# Design review: a nanobody against a Flavobacterium IPExxxVDY family protein

The target is an IPExxxVDY family protein from Flavobacterium, or possibly one domain of it. Its binding site combines helical residues (I15, I18, D19, F27, G30, Q31, F34, K35) with loop residues (Y20, P21, S22, F38, P40, C41), and the starting binder is a 116-residue nanobody.

Target sequence: MKNLFRQKRTTVNTIELIDYPSNSLGFHLGQYLFKKGFNPCTILEKEDIYRLLITKDTSVKEQFGMYFYLFGNGDASFDTLSEMLVGLLAYPFDIKHFCNQYKAGKNALRFYDLDHYKMLHLPLDRIKDTFLIR

Starting nanobody: QVQLQESGGGLVQAGGSLRLSCVASGRSISTDLTVWFRQAPGKERKFVAAIWGGSTDYAESVKGRFTISRDNAKNTVHLQMNSLKPEDTAVYYCHSVDFDRREKYWGKGTQVTVSS

Numbering runs sequentially along each chain and follows no antibody scheme. All structures and binding effects here are computed, not measured. Each variant is built on, and compared with, the best design so far, called the working design.

## 1. D57→G

The nanobody's D57, in CDR2, lies against target P40. With glycine in its place, the design ranks better, and this variant becomes the working design.

G57 only grazes target F38 and P40. Elsewhere, binder K104 adds a hydrogen bond to the backbone of target D19, while binder F37, H95 and V97 lose contact with target I18. The contacts do not clearly explain the gain, though removing a charged side chain from beside a nonpolar loop may help.

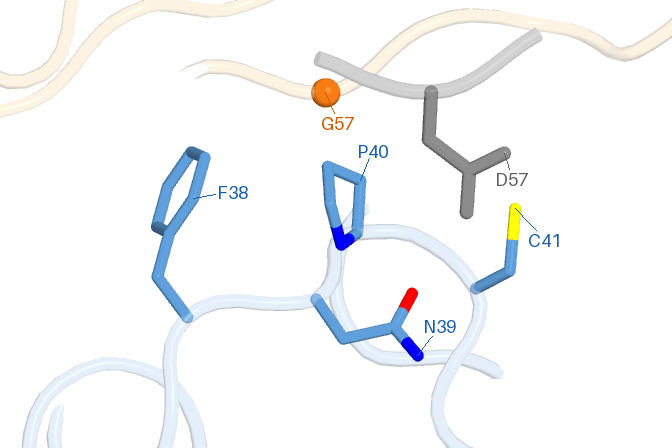
D57→G near target F38, N39, P40 and C41, with the old side chain gray, the new one orange and target residues blue. Dashes in these pictures mark polar contacts in a single prediction; a bond that most other predictions lack is treated as absent in the text.

## 2. G57→F

A large aromatic ring replaces the glycine that skims target F38 and P40. The variant is predicted to bind more weakly, so G57 stays.

F57 reaches target G37 and P40, and binder V97 and F99 pick up target I18 and G30, respectively. However, binder L33, W52 and S55 all lose target F38. The added bulk probably pushes this edge of the nanobody off the loop.

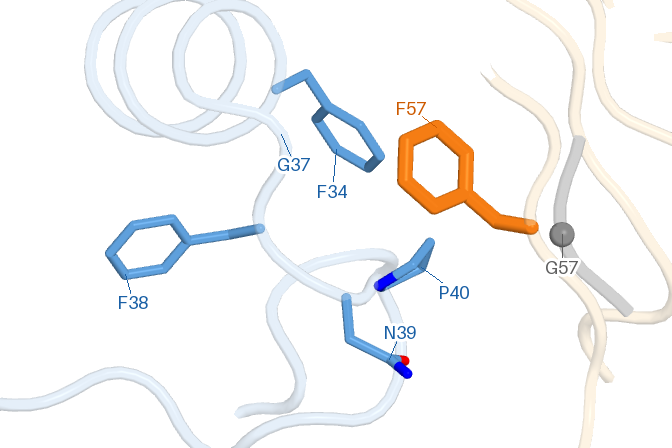
G57→F beside target G37, F38, N39 and P40.

## 3. F99→L

In CDR3, F99 rests on target I18, F27, Q31 and F34. Leucine here ranks worse and is not kept.

L99 is left with a backbone hydrogen bond to target Q31. Binder V97 regains target I18 and binder D100 forms a salt bridge with target K35, but these do not compensate. Leucine is hydrophobic too, yet seems to lack the reach and flat face needed to span this patch.

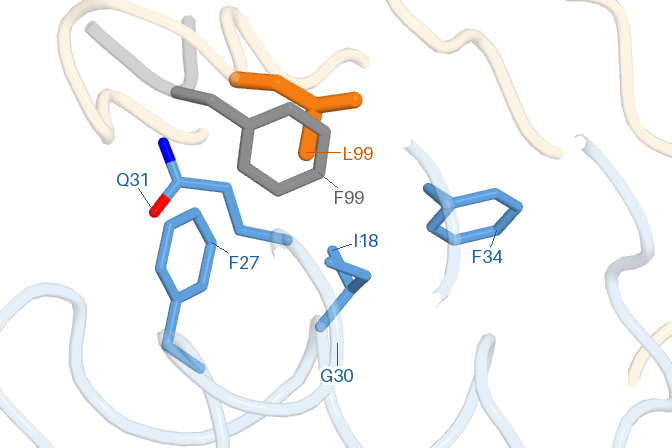
F99→L among target I18, F27, G30, Q31 and F34.

## 4. W52→F

W52 in CDR2 covers target F34, K35 and F38. Tighter binding is predicted with phenylalanine, which joins G57 in the working design.

F52 keeps the same partners. Binder V97 gains target I18, F99 gains G30, and D100 forms a salt bridge with K35. Binder F37 loses target I15, and K104 loses its bond to the D19 backbone. The smaller ring may preserve the aromatic packing while letting CDR3 settle closer.

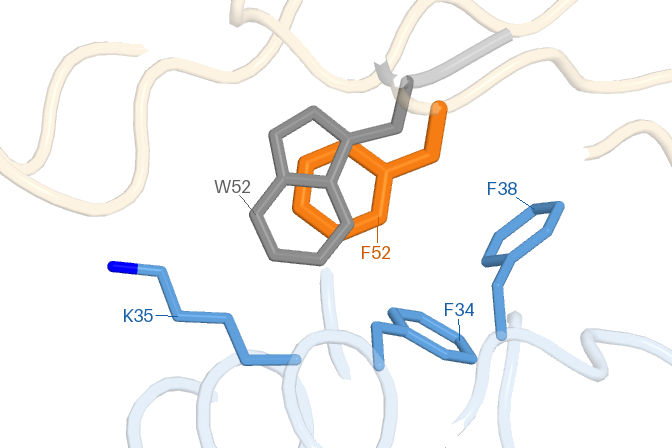
W52→F against target F34, K35 and F38.

## 5. V97→H

The binder's V97, in CDR3, sits on target I18 and F27. Histidine ranks far worse, and valine is retained.

The variant has no reliably modelled binding pose, so its contacts cannot be read. A larger, polar ring is plausibly a poor fit between these hydrophobic residues, where it would give up water with no obvious hydrogen-bond partner.

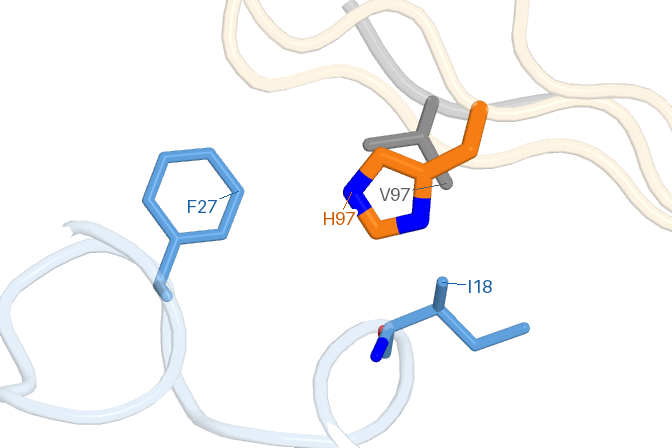
V97→H near target I18 and F27.

## 6. F99→Q

F99 now touches target G30 as well as I18, F27, Q31 and F34. The glutamine variant is predicted to bind far more weakly and is dropped.

Q99 contacts only target Q31, through packing and a backbone hydrogen bond. Binder L33 also loses target I18, and F52 loses K35. A flexible, polar side chain apparently leaves the hydrophobic patch uncovered and loosens the packing around it.

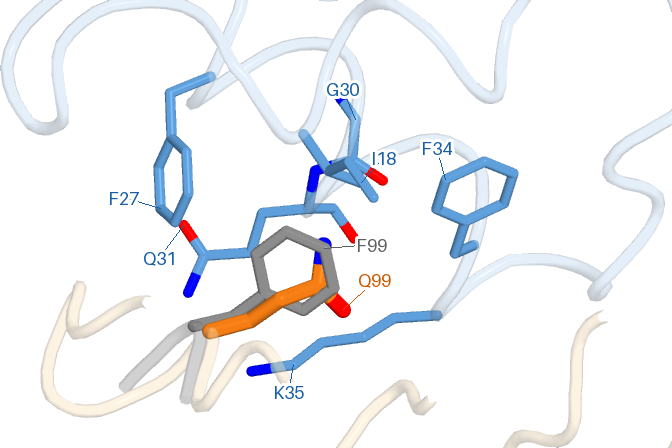
F99→Q with target I18, F27, G30, Q31, F34 and K35.

## 7. L33→Y

L33, in CDR1, nestles among target I18, F34 and F38. With tyrosine the design ranks far worse, so leucine remains.

No dependable pose emerges. The likely difficulty is that a long, rigid ring tipped with a hydroxyl does not fit a nonpolar space that accommodates leucine.

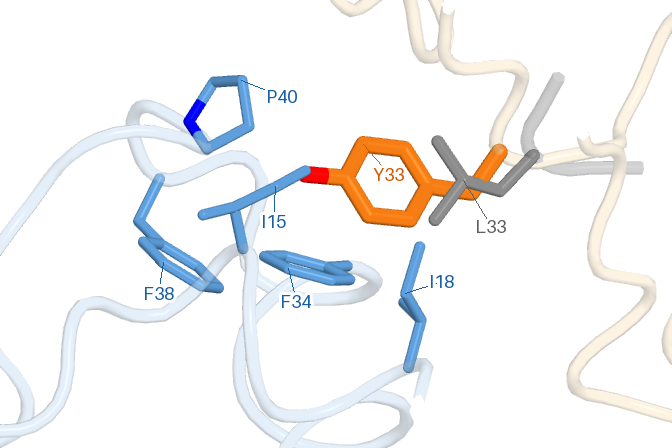
L33→Y near target I15, I18, F34, F38 and P40.

## 8. G57→L

Leucine replaces binder G57, which has only marginal contact with target F38 and P40. Predicted binding is much weaker, and the working design keeps glycine.

L57 meets target N39 and P40. Binder F37 recovers target I15, but binder F47 loses P40. As with phenylalanine, a bulky side chain here makes contacts of its own at a neighbor's expense, suggesting that there is little room beside this loop.

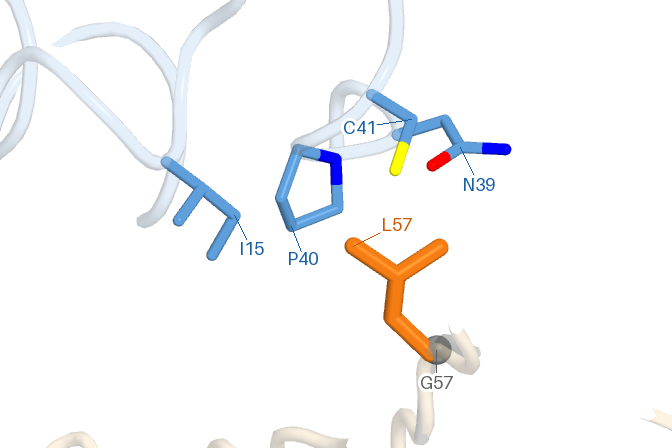
G57→L beside target I15, N39, P40 and C41.

## 9. L33→G

This mutation removes the binder side chain lying on target I18, F34 and F38. The variant ranks worse and is set aside.

G33 has no stable contact with the target, and the surrounding interface shifts. Binder V35 gains target I18, A50 gains P40 and F52 gains I15, while F47 loses P40, F52 loses K35 and F99 loses I18. The neighbors seem unable to make up for the gap. Together with the tyrosine result, this points to a need for a medium-sized hydrophobic residue.

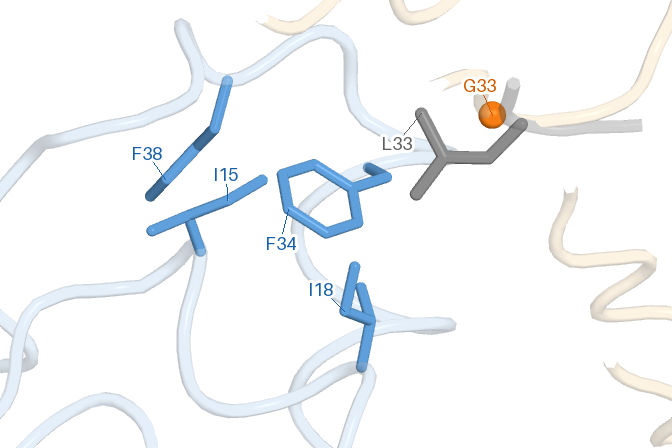
L33→G among target I15, I18, F34 and F38.

## 10. F99→I

Isoleucine takes the place of the CDR3 ring that spans target I18, F27, G30, Q31 and F34. It is predicted to bind more weakly, leaving F99 in place.

I99 makes a backbone hydrogen bond to target Q31 and lies against Q31 and K35, away from the hydrophobic residues. Binder F52 loses target K35, and R102 loses its hydrogen bond to target H28. Again, a branched aliphatic chain appears unable to stand in for the ring.

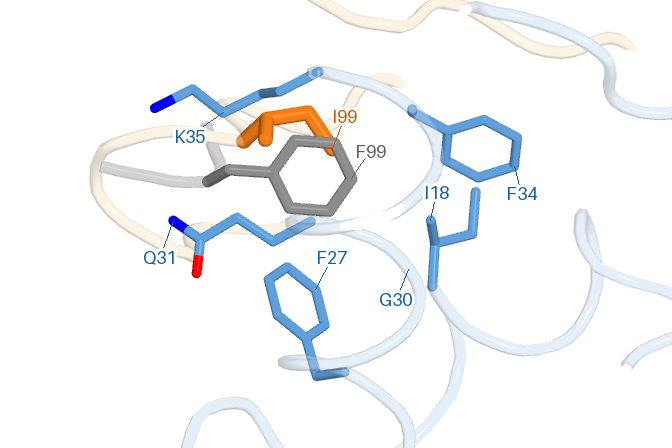
F99→I with target I18, F27, G30, Q31, F34 and K35.

## 11. R102→P

R102 in CDR3 contacts target S22, F27 and H28, with a backbone hydrogen bond to S22 and another hydrogen bond to H28. Proline ranks better and is carried forward alongside G57 and F52.

P102 gives up those hydrogen bonds but still rests on target S22 and F27, and binder D100 gains a hydrogen bond to target Q31. Proline may hold CDR3 in a shape that suits the site, while offering F27 a compact nonpolar surface. Arginine's exposed hydrogen bonds, which compete with water, may have been worth little.

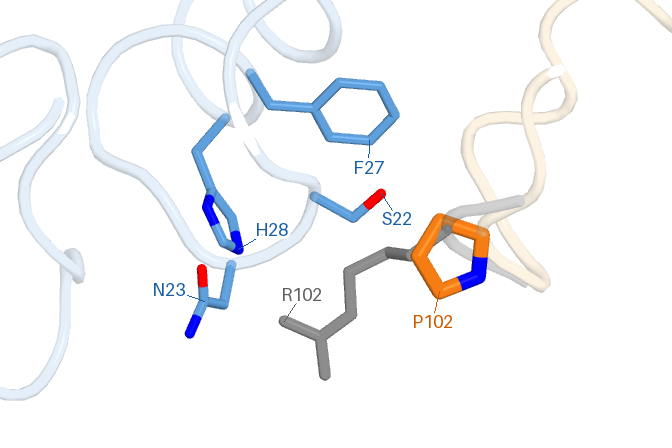
R102→P near target S22, N23, F27 and H28.

## 12. F52→L

The binder's F52 lies across target F34, K35 and F38. Changing it to leucine weakens predicted binding, so phenylalanine stays.

L52 holds on to target F38 alone. Tryptophan and phenylalanine both reach F34 and K35 as well, which suggests that this position needs an aromatic face and that smaller size helps only up to a point.

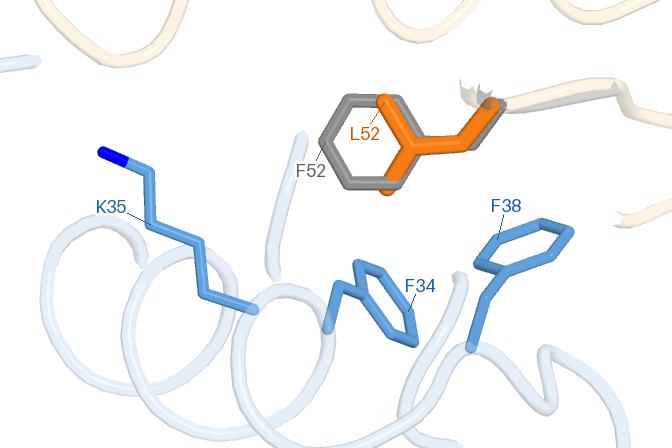
F52→L against target F34, K35 and F38.

## 13. L33→R

Arginine is placed where binder L33 meets target I18, F34 and F38. This variant ranks far worse and is discarded.

As with tyrosine, the modelling finds no trustworthy pose. Burying a long, charged side chain among these nonpolar residues is probably costly. Both oversized, polar replacements at this position fare worse against their working designs than glycine does.

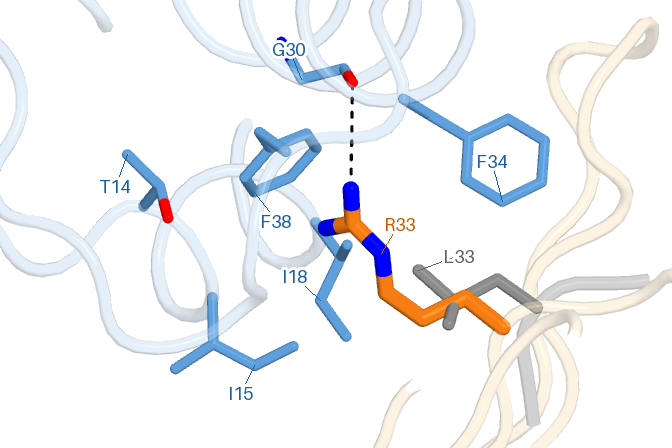
L33→R near target T14, I15, I18, G30, F34 and F38.

## 14. F99→L

The mutation from variant 3 recurs, now in a design carrying F52 and P102, where F99 covers target I18, F27, G30, Q31 and F34. This time the variant is predicted to bind far more weakly, and F99 is retained.

L99 touches target Q31, F34 and K35 but misses I18 and F27. Binder P102 gains a backbone hydrogen bond to target S22, while F52 loses F34 and K35, and D100 loses its bond to Q31. The ring seems to matter in both backgrounds, perhaps partly by supporting its neighbors.

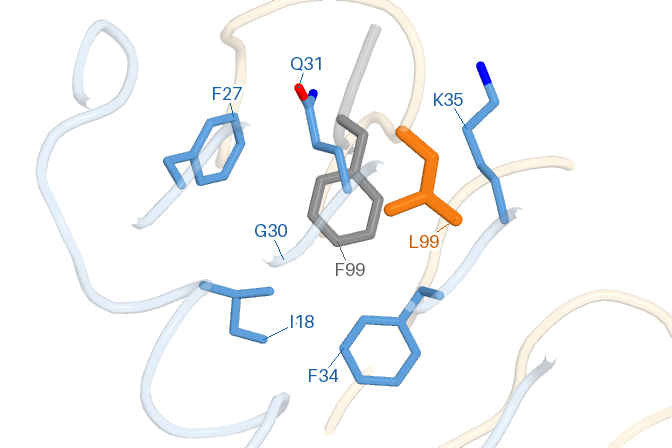
F99→L among target I18, F27, G30, Q31, F34 and K35.

## 15. Y58→L

Y58 in CDR2 makes only glancing contact with target C41. Leucine ranks about the same, and the working design is unchanged.

L58 is just as remote from the target. With so little contact either way, the side chain probably has little influence on the interface.

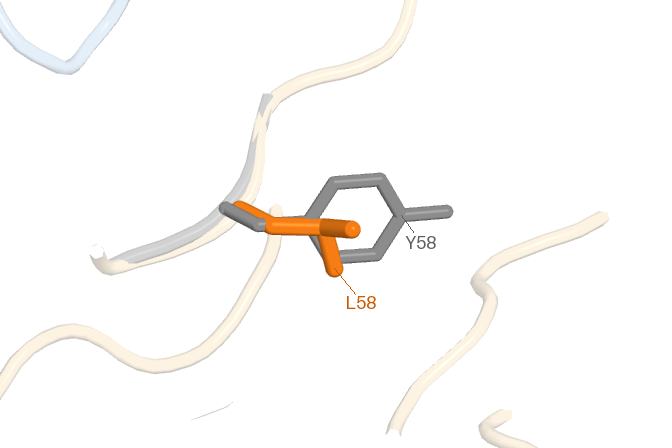
Y58→L, with no target residue close enough to be drawn.

## 16. A59→P

The next CDR2 residue, A59, also just brushes target C41. Predicted binding is essentially unchanged with proline, which is not adopted.

P59 remains at the fringe of C41. Binder F47 gains contact with target C41, and A50 with P40, but these additions at the rim bring no clear benefit.

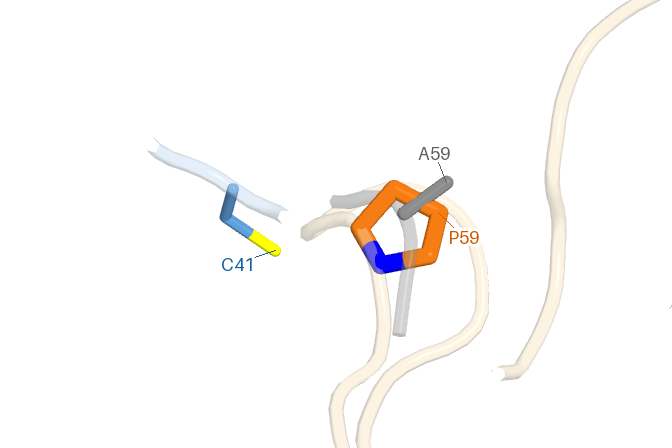
A59→P near target C41.

## 17. S55→P

S55 in CDR2 leans on target F38. The proline variant ranks about level with the working design, so serine stays.

P55 keeps the F38 contact, and nothing else at the interface changes. The position appears to accept either compact residue, and unlike position 102 it shows no advantage for proline.

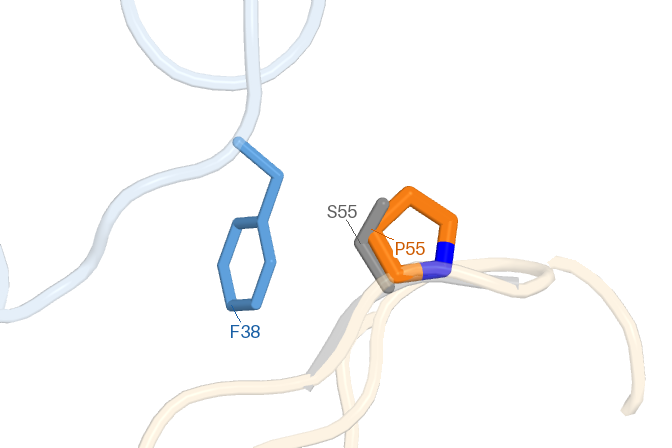
S55→P beside target F38.

## The resulting design

The best design carries W52→F/D57→G/R102→P. It ranks far better than the starting nanobody, and its interface is predicted with confidence.

Final nanobody: QVQLQESGGGLVQAGGSLRLSCVASGRSISTDLTVWFRQAPGKERKFVAAIFGGSTGYAESVKGRFTISRDNAKNTVHLQMNSLKPEDTAVYYCHSVDFDRPEKYWGKGTQVTVSS

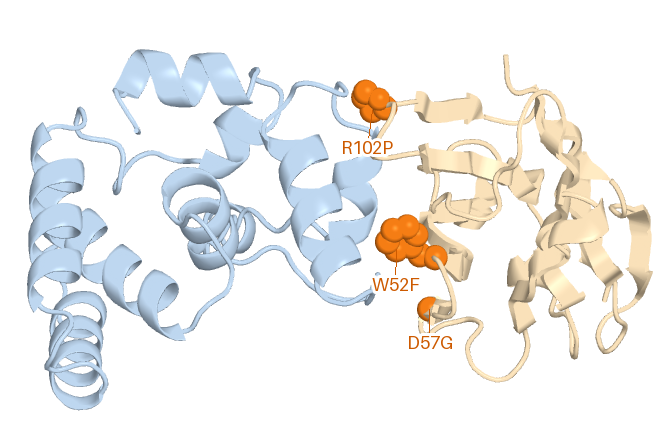
The whole final complex, with the target pale blue, the binder pale orange and side chains that differ from the start shown as orange spheres.

## What the target wants from a binder

The predictions favor close coverage of the hydrophobic surface formed by target I18, F27, F34 and F38. Binder positions 33, 52, 97 and 99 carry this packing. Position 99 does best with phenylalanine, whose ring spans the patch where leucine, isoleucine and glutamine fall short. Position 52 also favors an aromatic ring, phenylalanine more than tryptophan. Leucine at 33 and valine at 97 supply modestly sized nonpolar side chains.

At the edges, the predictions favor glycine at binder position 57, beside target P40, and proline at 102, against target S22 and F27. Positions 55, 58 and 59 tolerate the one replacement tried at each.

The modelled interface also has polar links: binder D100 to target Q31 and K35, H95 to D19, and K104 to the backbone of I18 and Y20. Binder F47 covers target I15 and P40. None of these binder residues is mutated here, so their individual importance is untested.

The changes to avoid, on these predictions, are larger polar or charged side chains at 33 and 97, an empty space at 33, loss of the ring at 52 or 99, and bulk at 57.